User: The target is the chemotaxis protein CheW from a Burkholderiales bacterium: MAKRVSLREYQHGLVARLRAVADAPAAPVSMLGLQIGRDNWLVELSDAGEVLPLPNFVSVPLTRSWYCGVANVRGNLYSIVDLAAFIGETPTHPTVDSRVLLVGQKFGVNCGILVSRMLGLRKPEQLTRKEQTSIDRPWIKAQYLDDDGALWTELAMRELIQHPDFLQVGI

The starting design is a 71-residue minibinder: SSPPLDIEAFSEGLKALLNLVKEVREERGDDEDDEEDERLVARFVIQVFQQYPDHREELREAIRKVREELR

Modelled complex:
Amino acid sequence: MAKRVSLREYQHGLVARLRAVADAPAAPVSMLGLQIGRDNWLVELSDAGEVLPLPNFVSVPLTRSWYCGVANVRGNLYSIVDLAAFIGETPTHPTVDSRVLLVGQKFGVNCGILVSRMLGLRKPEQLTRKEQTSIDRPWIKAQYLDDDGALWTELAMRELIQHPDFLQVGI
Amino acid sequence: SSPPLDIEAFSEGLKALLNLVKEVREERGDDEDDEEDERLVARFVIQVFQQYPDHREELREAIRKVREELR
């Protein structure tokens, strides 16, 4: 026999859960570190999908040099993009450390970003935000210095994948 | 400016993409066709047509030949 919860009892439970969320201490927020070219980059975990070893991809003629090609990722086609090359840096030379970071599923696109290597999670308390604005580069969300004085650049994933230059893969 | 159209490169690229779509569909077994696969191929073809508007008939003939070859 299924038990019924009264409307009043349900509403009290909902209000209690909302208050618990509002009063909870902030969860630690970590970002995923990437090496793009020679530079350190950060991506919010919620913007990132799976990290894969470099897949075999098929080159597509008549496309921009930063468009690496198309890969079969567990029965789905993915576009593979060299972000270093896209932003005008030296194209990524694949090594055993190279990885593809899939764009988060929330964005609804089958796209992976070729990176030189993964740099692991970075804790927010180890990063000091710099005042940085770049109207020319909408895919840069913010920049930080770590405890060693190294520069980290946070990728604005949505701005990148929606950018007209990123969408124009043909030469 | 765009380089001159390399019709052989376009044809080889289209063949490679269509063969990859076939591979992905066979890997999924009896699964339904995925519109994402077709959208990716279409995006490639459309961008080539847009970049080379004066070559539309040549491109259409290349597409016809590739599809016939892969039949």
């Amino acid at each position: 026999m299924a038990k019924r919860v009264s409307l009043r009892e349900y509403q009290h439970g909902l209000v209690a859960r909302l208050r618990a969320v509002a009063d909870a201490p902030a969860a630690p927020v970590s970002m995923l570190g990437l090496q793009i070219g020679r530079d350190n980059w950060l991506v919010e975990l919620s913007d990132a999908g799976e990290v894969l070893p470099l897949p075999n991809f098929v080159s597509v003629p008549l496309t921009r040099s930063w468009y690496c090609g198309v890969a079969n990722v567990r029965g789905n086609l993915y576009s593979i993009v060299d972000l270093a090359a896209f932003i005008g840096e030296t194209p990524t030379h694949p090594t055993v450390d190279s990885r593809v970071l899939l764009v988060g599923q929330k964005f609804g696109v089958n796209c992976g970003i070729l990176v030189s290597r993964m740099l692991g999670l970075r804790k927010p308390e180890q990063l000091t935000r710099k005042e940085q604005t770049s109207i020319d580069r909408p895919w840069i969300k913010a920049q930080y210095l770590d405890d060693d004085g190294a520069l980290w650049t946070e990728l604005a994933m949505r701005e990148l994948i929606q950018h007209p230059d990123f969408l124009q893969v043909g030469i | 400016s765009s380089p001159p159209l390399d019709i052989e490169a376009f044809s080889e690229g289209l063949k490679a993409l269509l063969n990859l779509v076939k591979e992905v569909r066979e890997e999924r077994g009896d699964d339904e066709d995925d519109e994402e696969d077709e959208r990716l191929v279409a995006r490639f073809v459309i961008q080539v047509f847009q970049q080379y508007p004066d070559h539309r008939e040549e491109l259409r003939e290349a597409i016809r030949k590739v599809r016939e070859e892969l039949r």

Where does it sit?

Expert: Two binder helices lie across target strands carrying Val70, Asn72 and Leu77. They also reach the target's loop from Val58 to Thr63, its turn at Gly75 and its tail from Leu167 to Ile171. All structures and outcomes here are computed rather than measured, so real binding may differ.

User: What does Ala9→Trp/Glu27→Leu do to the binder?

Expert: Predicted binding is reduced, so the starting design remains the incumbent, the best so far. There, Ala9 rests against target Pro61 and Glu27 hydrogen-bonds to target Asn72, both from the first helix. The mutant cannot be placed reliably. Tryptophan may crowd the loop, and leucine cannot supply that hydrogen bond, but either change could be responsible.

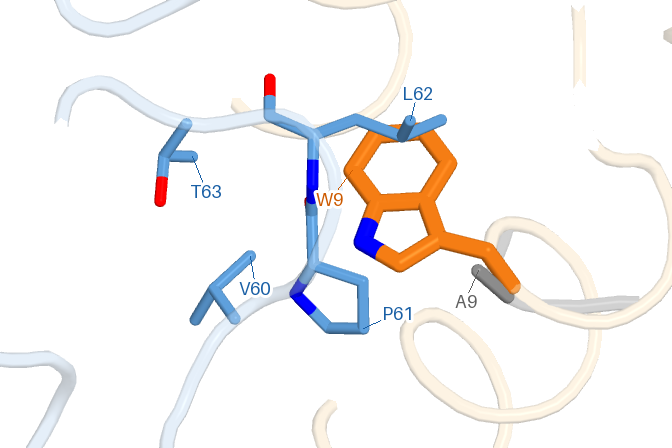
Ala9→Trp overlaid on the earlier pose, with the old side chain gray, the new one orange and target Val60 to Thr63 blue. Only one of the repeated predictions is pictured each time, with dashes for its possible hydrogen bonds; the text follows the consensus of the predictions, so the two can differ.

User: What about Asp37→Asn/Gln51→Ala?

Expert: This improves predicted binding and becomes the incumbent. In the second helix, Asp37 simply lies against target Leu77, whereas Asn37 adds hydrogen bonds to the backbone of target Gly75 and Leu77. An amide can donate to backbone carbonyls as a carboxylate cannot. That may outweigh the bond Ala51 gives up to target Ile171, whose backbone binder Ser2 now engages.

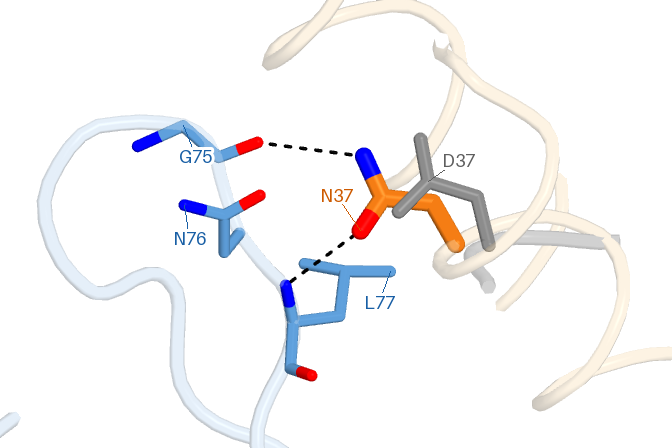
Asp37→Asn beside target Gly75, Asn76 and Leu77.

User: How does Arg28→Gln/Glu36→Trp compare?

Expert: Predicted binding is greatly reduced. Arg28 hydrogen-bonds to target Asn76 and the Gly75 backbone, while the shorter glutamine bonds to the target's Arg74 backbone instead. Trp36 trades a hydrogen bond with target Asn110 for one to the Leu77 backbone and lies along target Gly108 to Asn110. These new contacts apparently fail to replace the old ones.

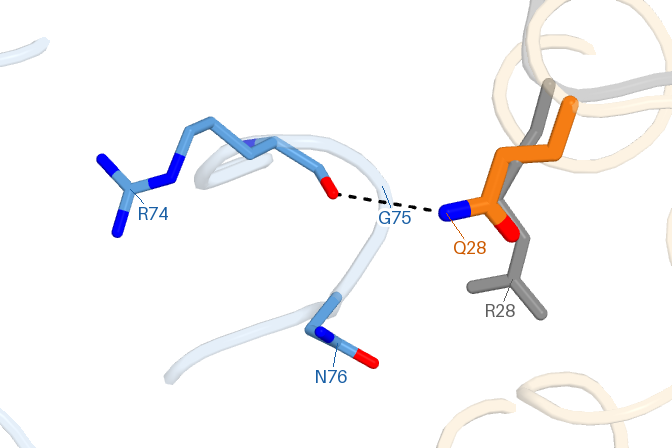
Arg28→Gln with target Arg74, Gly75 and Asn76.

User: And Ser2→Phe/Phe44→Tyr?

Expert: The incumbent stays, as predicted binding is reduced. Near the binder's N-terminus, Phe2 replaces serine's hydrogen bond to target Ile171 with nonpolar contact. Tyr44 keeps phenylalanine's contacts with target Val60 and Thr63 and adds a bond to the Pro61 backbone. With a bond lost and another gained, the contacts do not settle the cause.

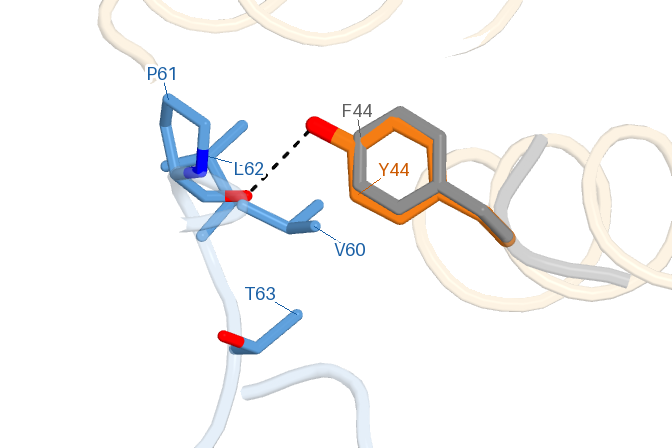
Phe44→Tyr against target Val60 to Thr63.

User: What happens with Arg28→Met/Gln47→Trp?

Expert: The pair reduces predicted binding. Met28 still touches target Gly75 but loses arginine's hydrogen bonds. In the second helix, Gln47 bonds to the backbone of target Leu167, Val169 and Gly170, whereas tryptophan only leans on target Leu62, Val169 and Gly170. Both changes take polar partners away from the target's backbone, which is probably costly.

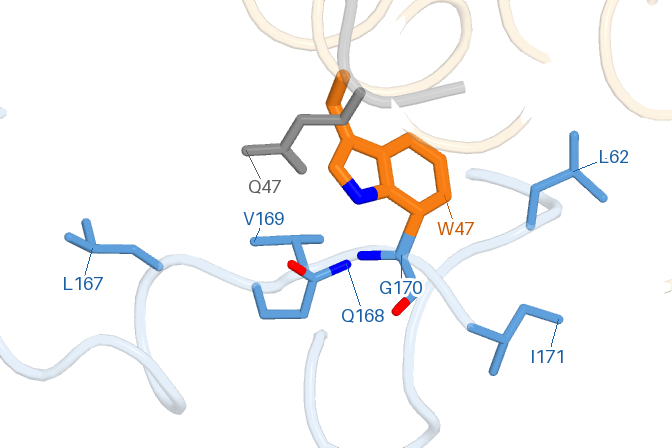
Gln47→Trp with target Leu62 and Leu167 to Ile171.

User: How about Ala16→Lys/Ala51→Ser?

Expert: Predicted binding is improved, and both changes carry forward. Ala16, in the first helix, hardly reaches target Val58. Lysine is long enough to lie against it and hydrogen-bond to the target's Ser59 backbone. Ser51 restores a bond to the backbone of target Ile171, which alanine only grazes. Either change, or both, may help.

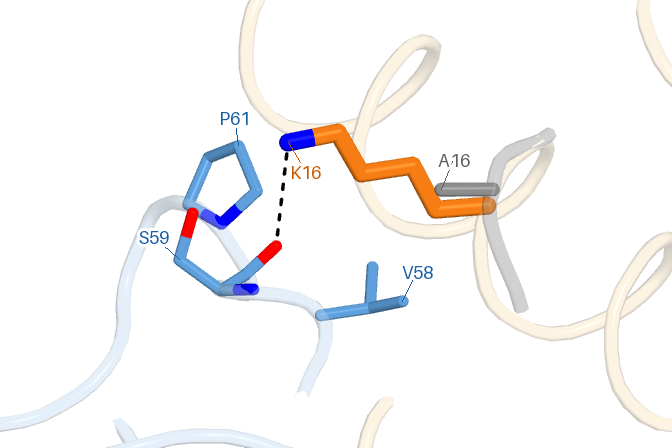
Ala16→Lys near target Val58, Ser59 and Pro61.

User: What does Glu27→Gln/Arg28→Glu give?

Expert: It gives reduced predicted binding. Gln27 preserves the hydrogen bond to target Asn72, but Glu28 loses arginine's hold on target Gly75 and finds no lasting partner. A carboxylate cannot donate to a backbone carbonyl, making position 28 the likelier cause, though it is not tested alone.

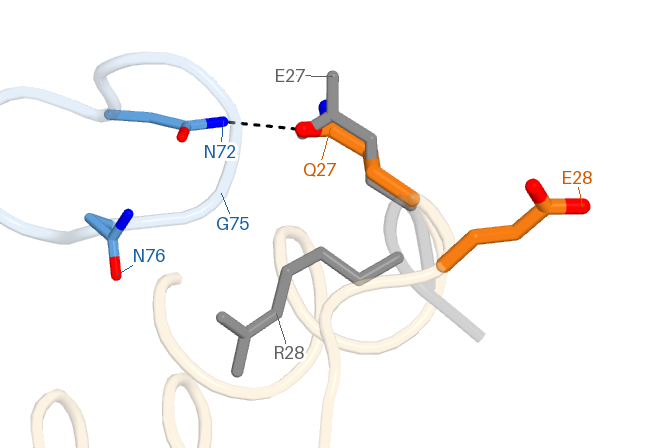
Glu27→Gln/Arg28→Glu beside target Asn72, Gly75 and Asn76.

User: And Leu17→Met/Gln47→Tyr?

Expert: Predicted binding is sharply reduced. Leu17 bridges target Val60 and Val70, while methionine retains only Val60. Tyr47 merely brushes the target's loop and tail, losing glutamine's backbone hydrogen bonds, and binder Ser51 loses its bond to target Ile171. As with tryptophan, a large ring at 47 seems a poor substitute for an amide.

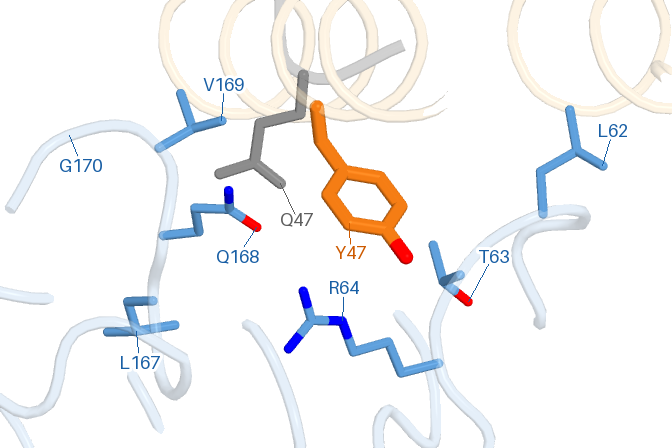
Gln47→Tyr with target Leu62 to Arg64 and Leu167 to Gly170.

User: How does Leu20→Ser/Tyr52→Lys fare?

Expert: Its predicted binding is greatly reduced, and no dependable arrangement emerges. In the incumbent, Leu20 sits among target Val58, Val70 and Leu77, while Tyr52, in a binder loop, only skims target Ile171. A small polar serine would leave that hydrophobic patch poorly covered, which is the more plausible explanation.

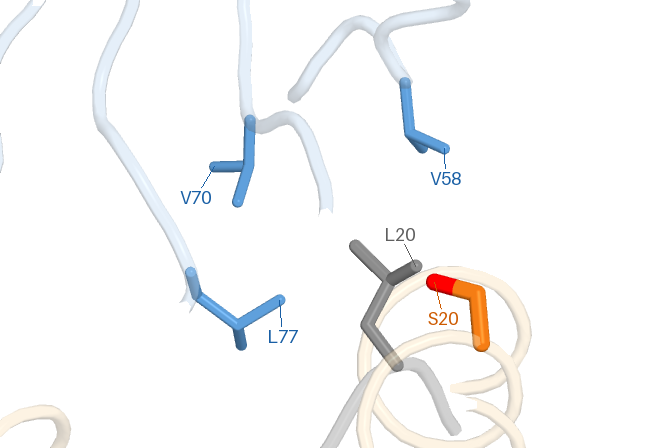
Leu20→Ser overlaid on the earlier pose, with target Val58, Val70 and Leu77.

User: What about Leu40→Lys/Phe44→Ile?

Expert: There is a large reduction in predicted binding. Leu40 covers target Val70 and Leu77. Lysine leaves Val70, touches target Tyr78 and hydrogen-bonds to target Ser79 and the Asn110 backbone. Ile44 keeps target Val60 but loses Thr63. The new bonds may not repay placing a charge by a hydrophobic surface and removing the neighboring ring.

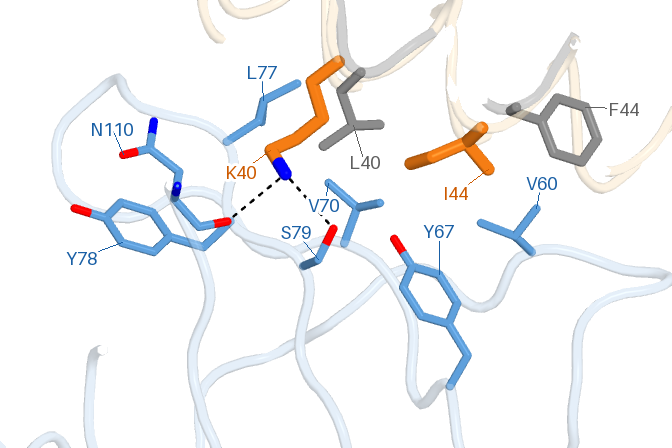
Leu40→Lys/Phe44→Ile with target Val60, Val70, Leu77, Tyr78, Ser79 and Asn110.

User: And Phe10→Ile/Arg43→Met?

Expert: Predicted binding is much reduced, and the mutant's placement is uncertain. In the incumbent, Phe10 contacts target Leu62 and Arg43 only just reaches target Ser79. Those modest contacts do not explain so large an effect.

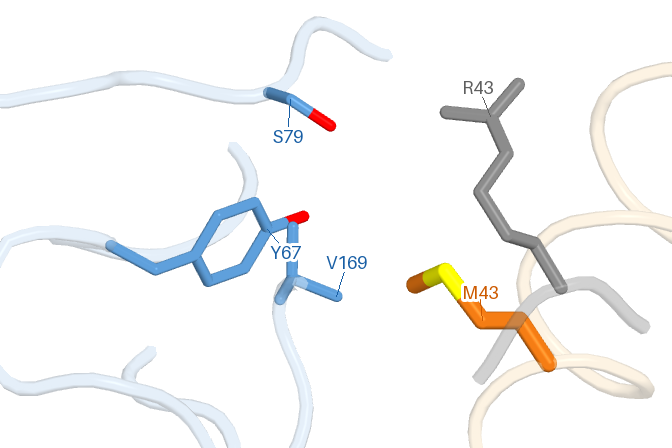
Arg43→Met near target Tyr67, Ser79 and Val169.

User: What comes of Ala9→Glu/Phe10→Asn?

Expert: This strongly reduces predicted binding, leaving no trustworthy model of the complex. Both original residues lie against target Leu62. Charged and polar replacements may suit that leucine poorly, or may unsettle the start of the binder's first helix.

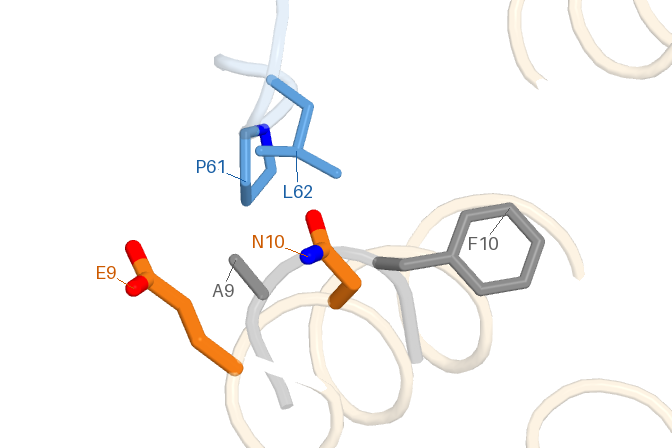
Ala9→Glu/Phe10→Asn overlaid on the earlier pose, with target Pro61 and Leu62.

User: How about Lys16→Arg/Leu40→Ile?

Expert: Predicted binding is improved, making this the incumbent. Arg16 keeps lysine's contacts, reaches target Pro61 and adds a hydrogen bond to the target's Ser59 side chain. Ile40 still covers target Val70 and Leu77 and gains Tyr78. Each change preserves the chemistry while extending the fit, which may explain the result even though binder Phe10 and Val48 lose touch with target Leu62.

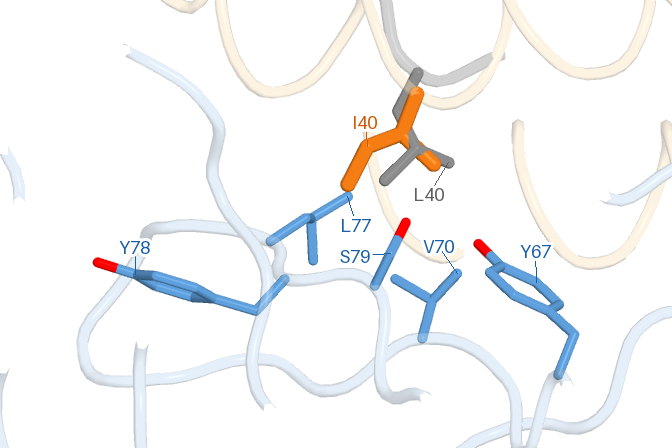
Leu40→Ile among target Tyr67, Val70, Leu77, Tyr78 and Ser79.

User: What does Ile46→Arg/Gln47→Asn do?

Expert: It leaves predicted binding essentially unchanged and is not kept. Neither residue at 46 holds a contact with the target. Asn47 retains glutamine's bonds to the backbone of target Val169 and Gly170 and adds bonds to target Gln168, while binder Arg43 takes over the target's Leu167 backbone. A shorter amide appears able to serve here.

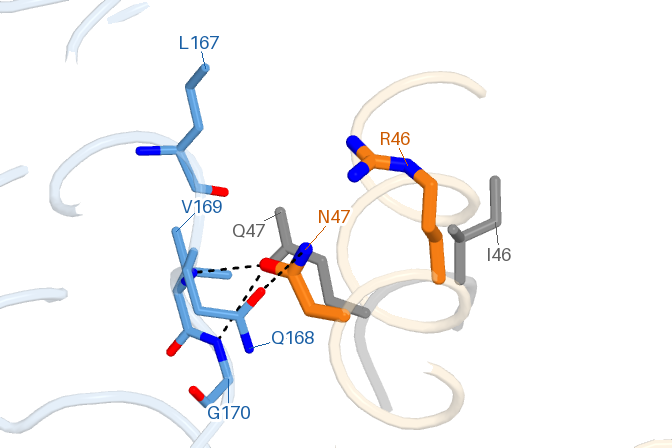
Ile46→Arg/Gln47→Asn with target Leu167 to Gly170.

User: And Val24→Ala?

Expert: This single change improves predicted binding and joins the incumbent. In the first helix, Val24 touches target Asn72, Gly75 and Leu77. Alanine gives up Asn72, but binder Glu27 gains contact with target Arg74 and Gly75. The smaller side chain may let the helix settle against the turn, and alanine also favors helices more than valine does.

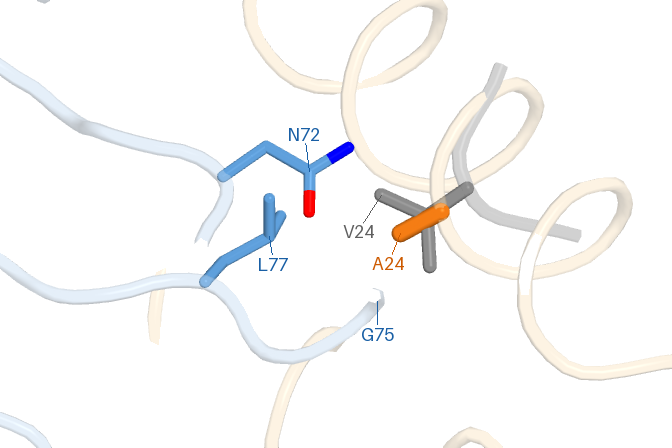
Val24→Ala facing target Asn72, Gly75 and Leu77.

User: What happens with Phe44→Trp/Arg71→Gln?

Expert: Predicted binding is about the same, so the incumbent stands. Trp44 stays on target Val60 and exchanges contact with target Thr63 for a bond to the Pro61 backbone. Nearby contacts with the loop shift, and gains may offset losses. Position 71, the binder's C-terminus, has no stable target contact either way.

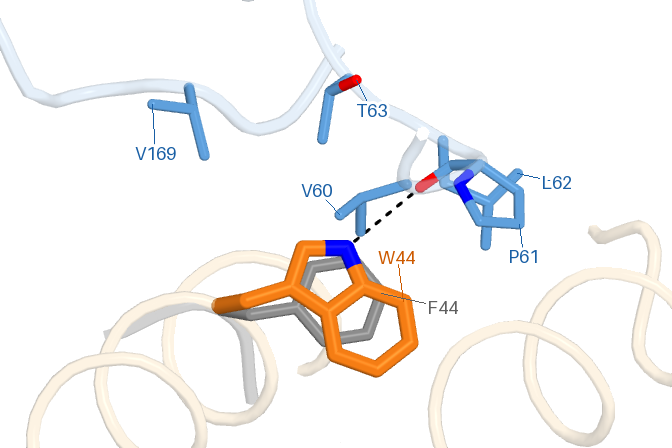
Phe44→Trp beside target Val60 to Thr63 and Val169.

User: Which design is best overall?

Expert: It carries Ala16→Arg/Val24→Ala/Asp37→Asn/Leu40→Ile/Gln51→Ser, with a confidently modelled interface and greatly improved predicted binding over the start. Its sequence is: SSPPLDIEAFSEGLKRLLNLVKEAREERGDDEDDEENERIVARFVIQVFQSYPDHREELREAIRKVREELR

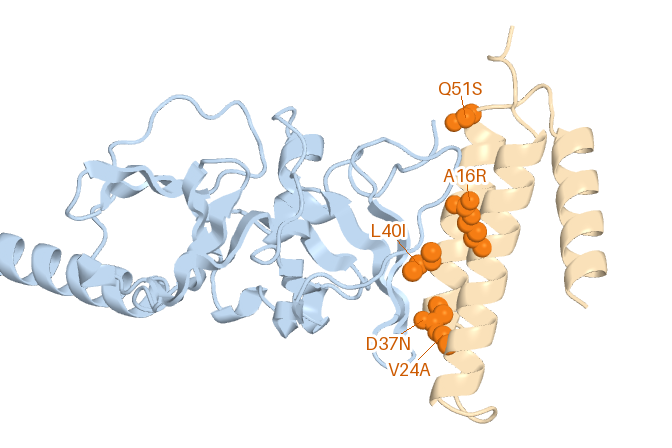
The final complex, with the target pale blue, the binder pale orange and side chains that differ from the start as orange spheres.

User: What does this target want from a binder?

Expert: The predictions favor a hydrophobic center, with binder Leu17, Leu20 and Ile40 covering target Val58, Val60, Val70 and Leu77. Beside it they favor a small alanine at 24 and phenylalanine at 44, where tryptophan seems tolerated. Around that center, they favor side chains that hydrogen-bond to the target's backbone: arginine at 16 for target Ser59, asparagine at 37 for target Gly75 and Leu77, and an amide at 47 for the tail. They also favor keeping binder Glu27 by target Asn72 and Arg28 by target Gly75, although that arginine only rests on the glycine in the final model.

They disfavor polar or charged residues at binder positions 9, 10, 20 and 40, large rings at 47, and replacing Arg28. Only Val24→Ala is tested alone, so the other preferences are inferences from paired changes.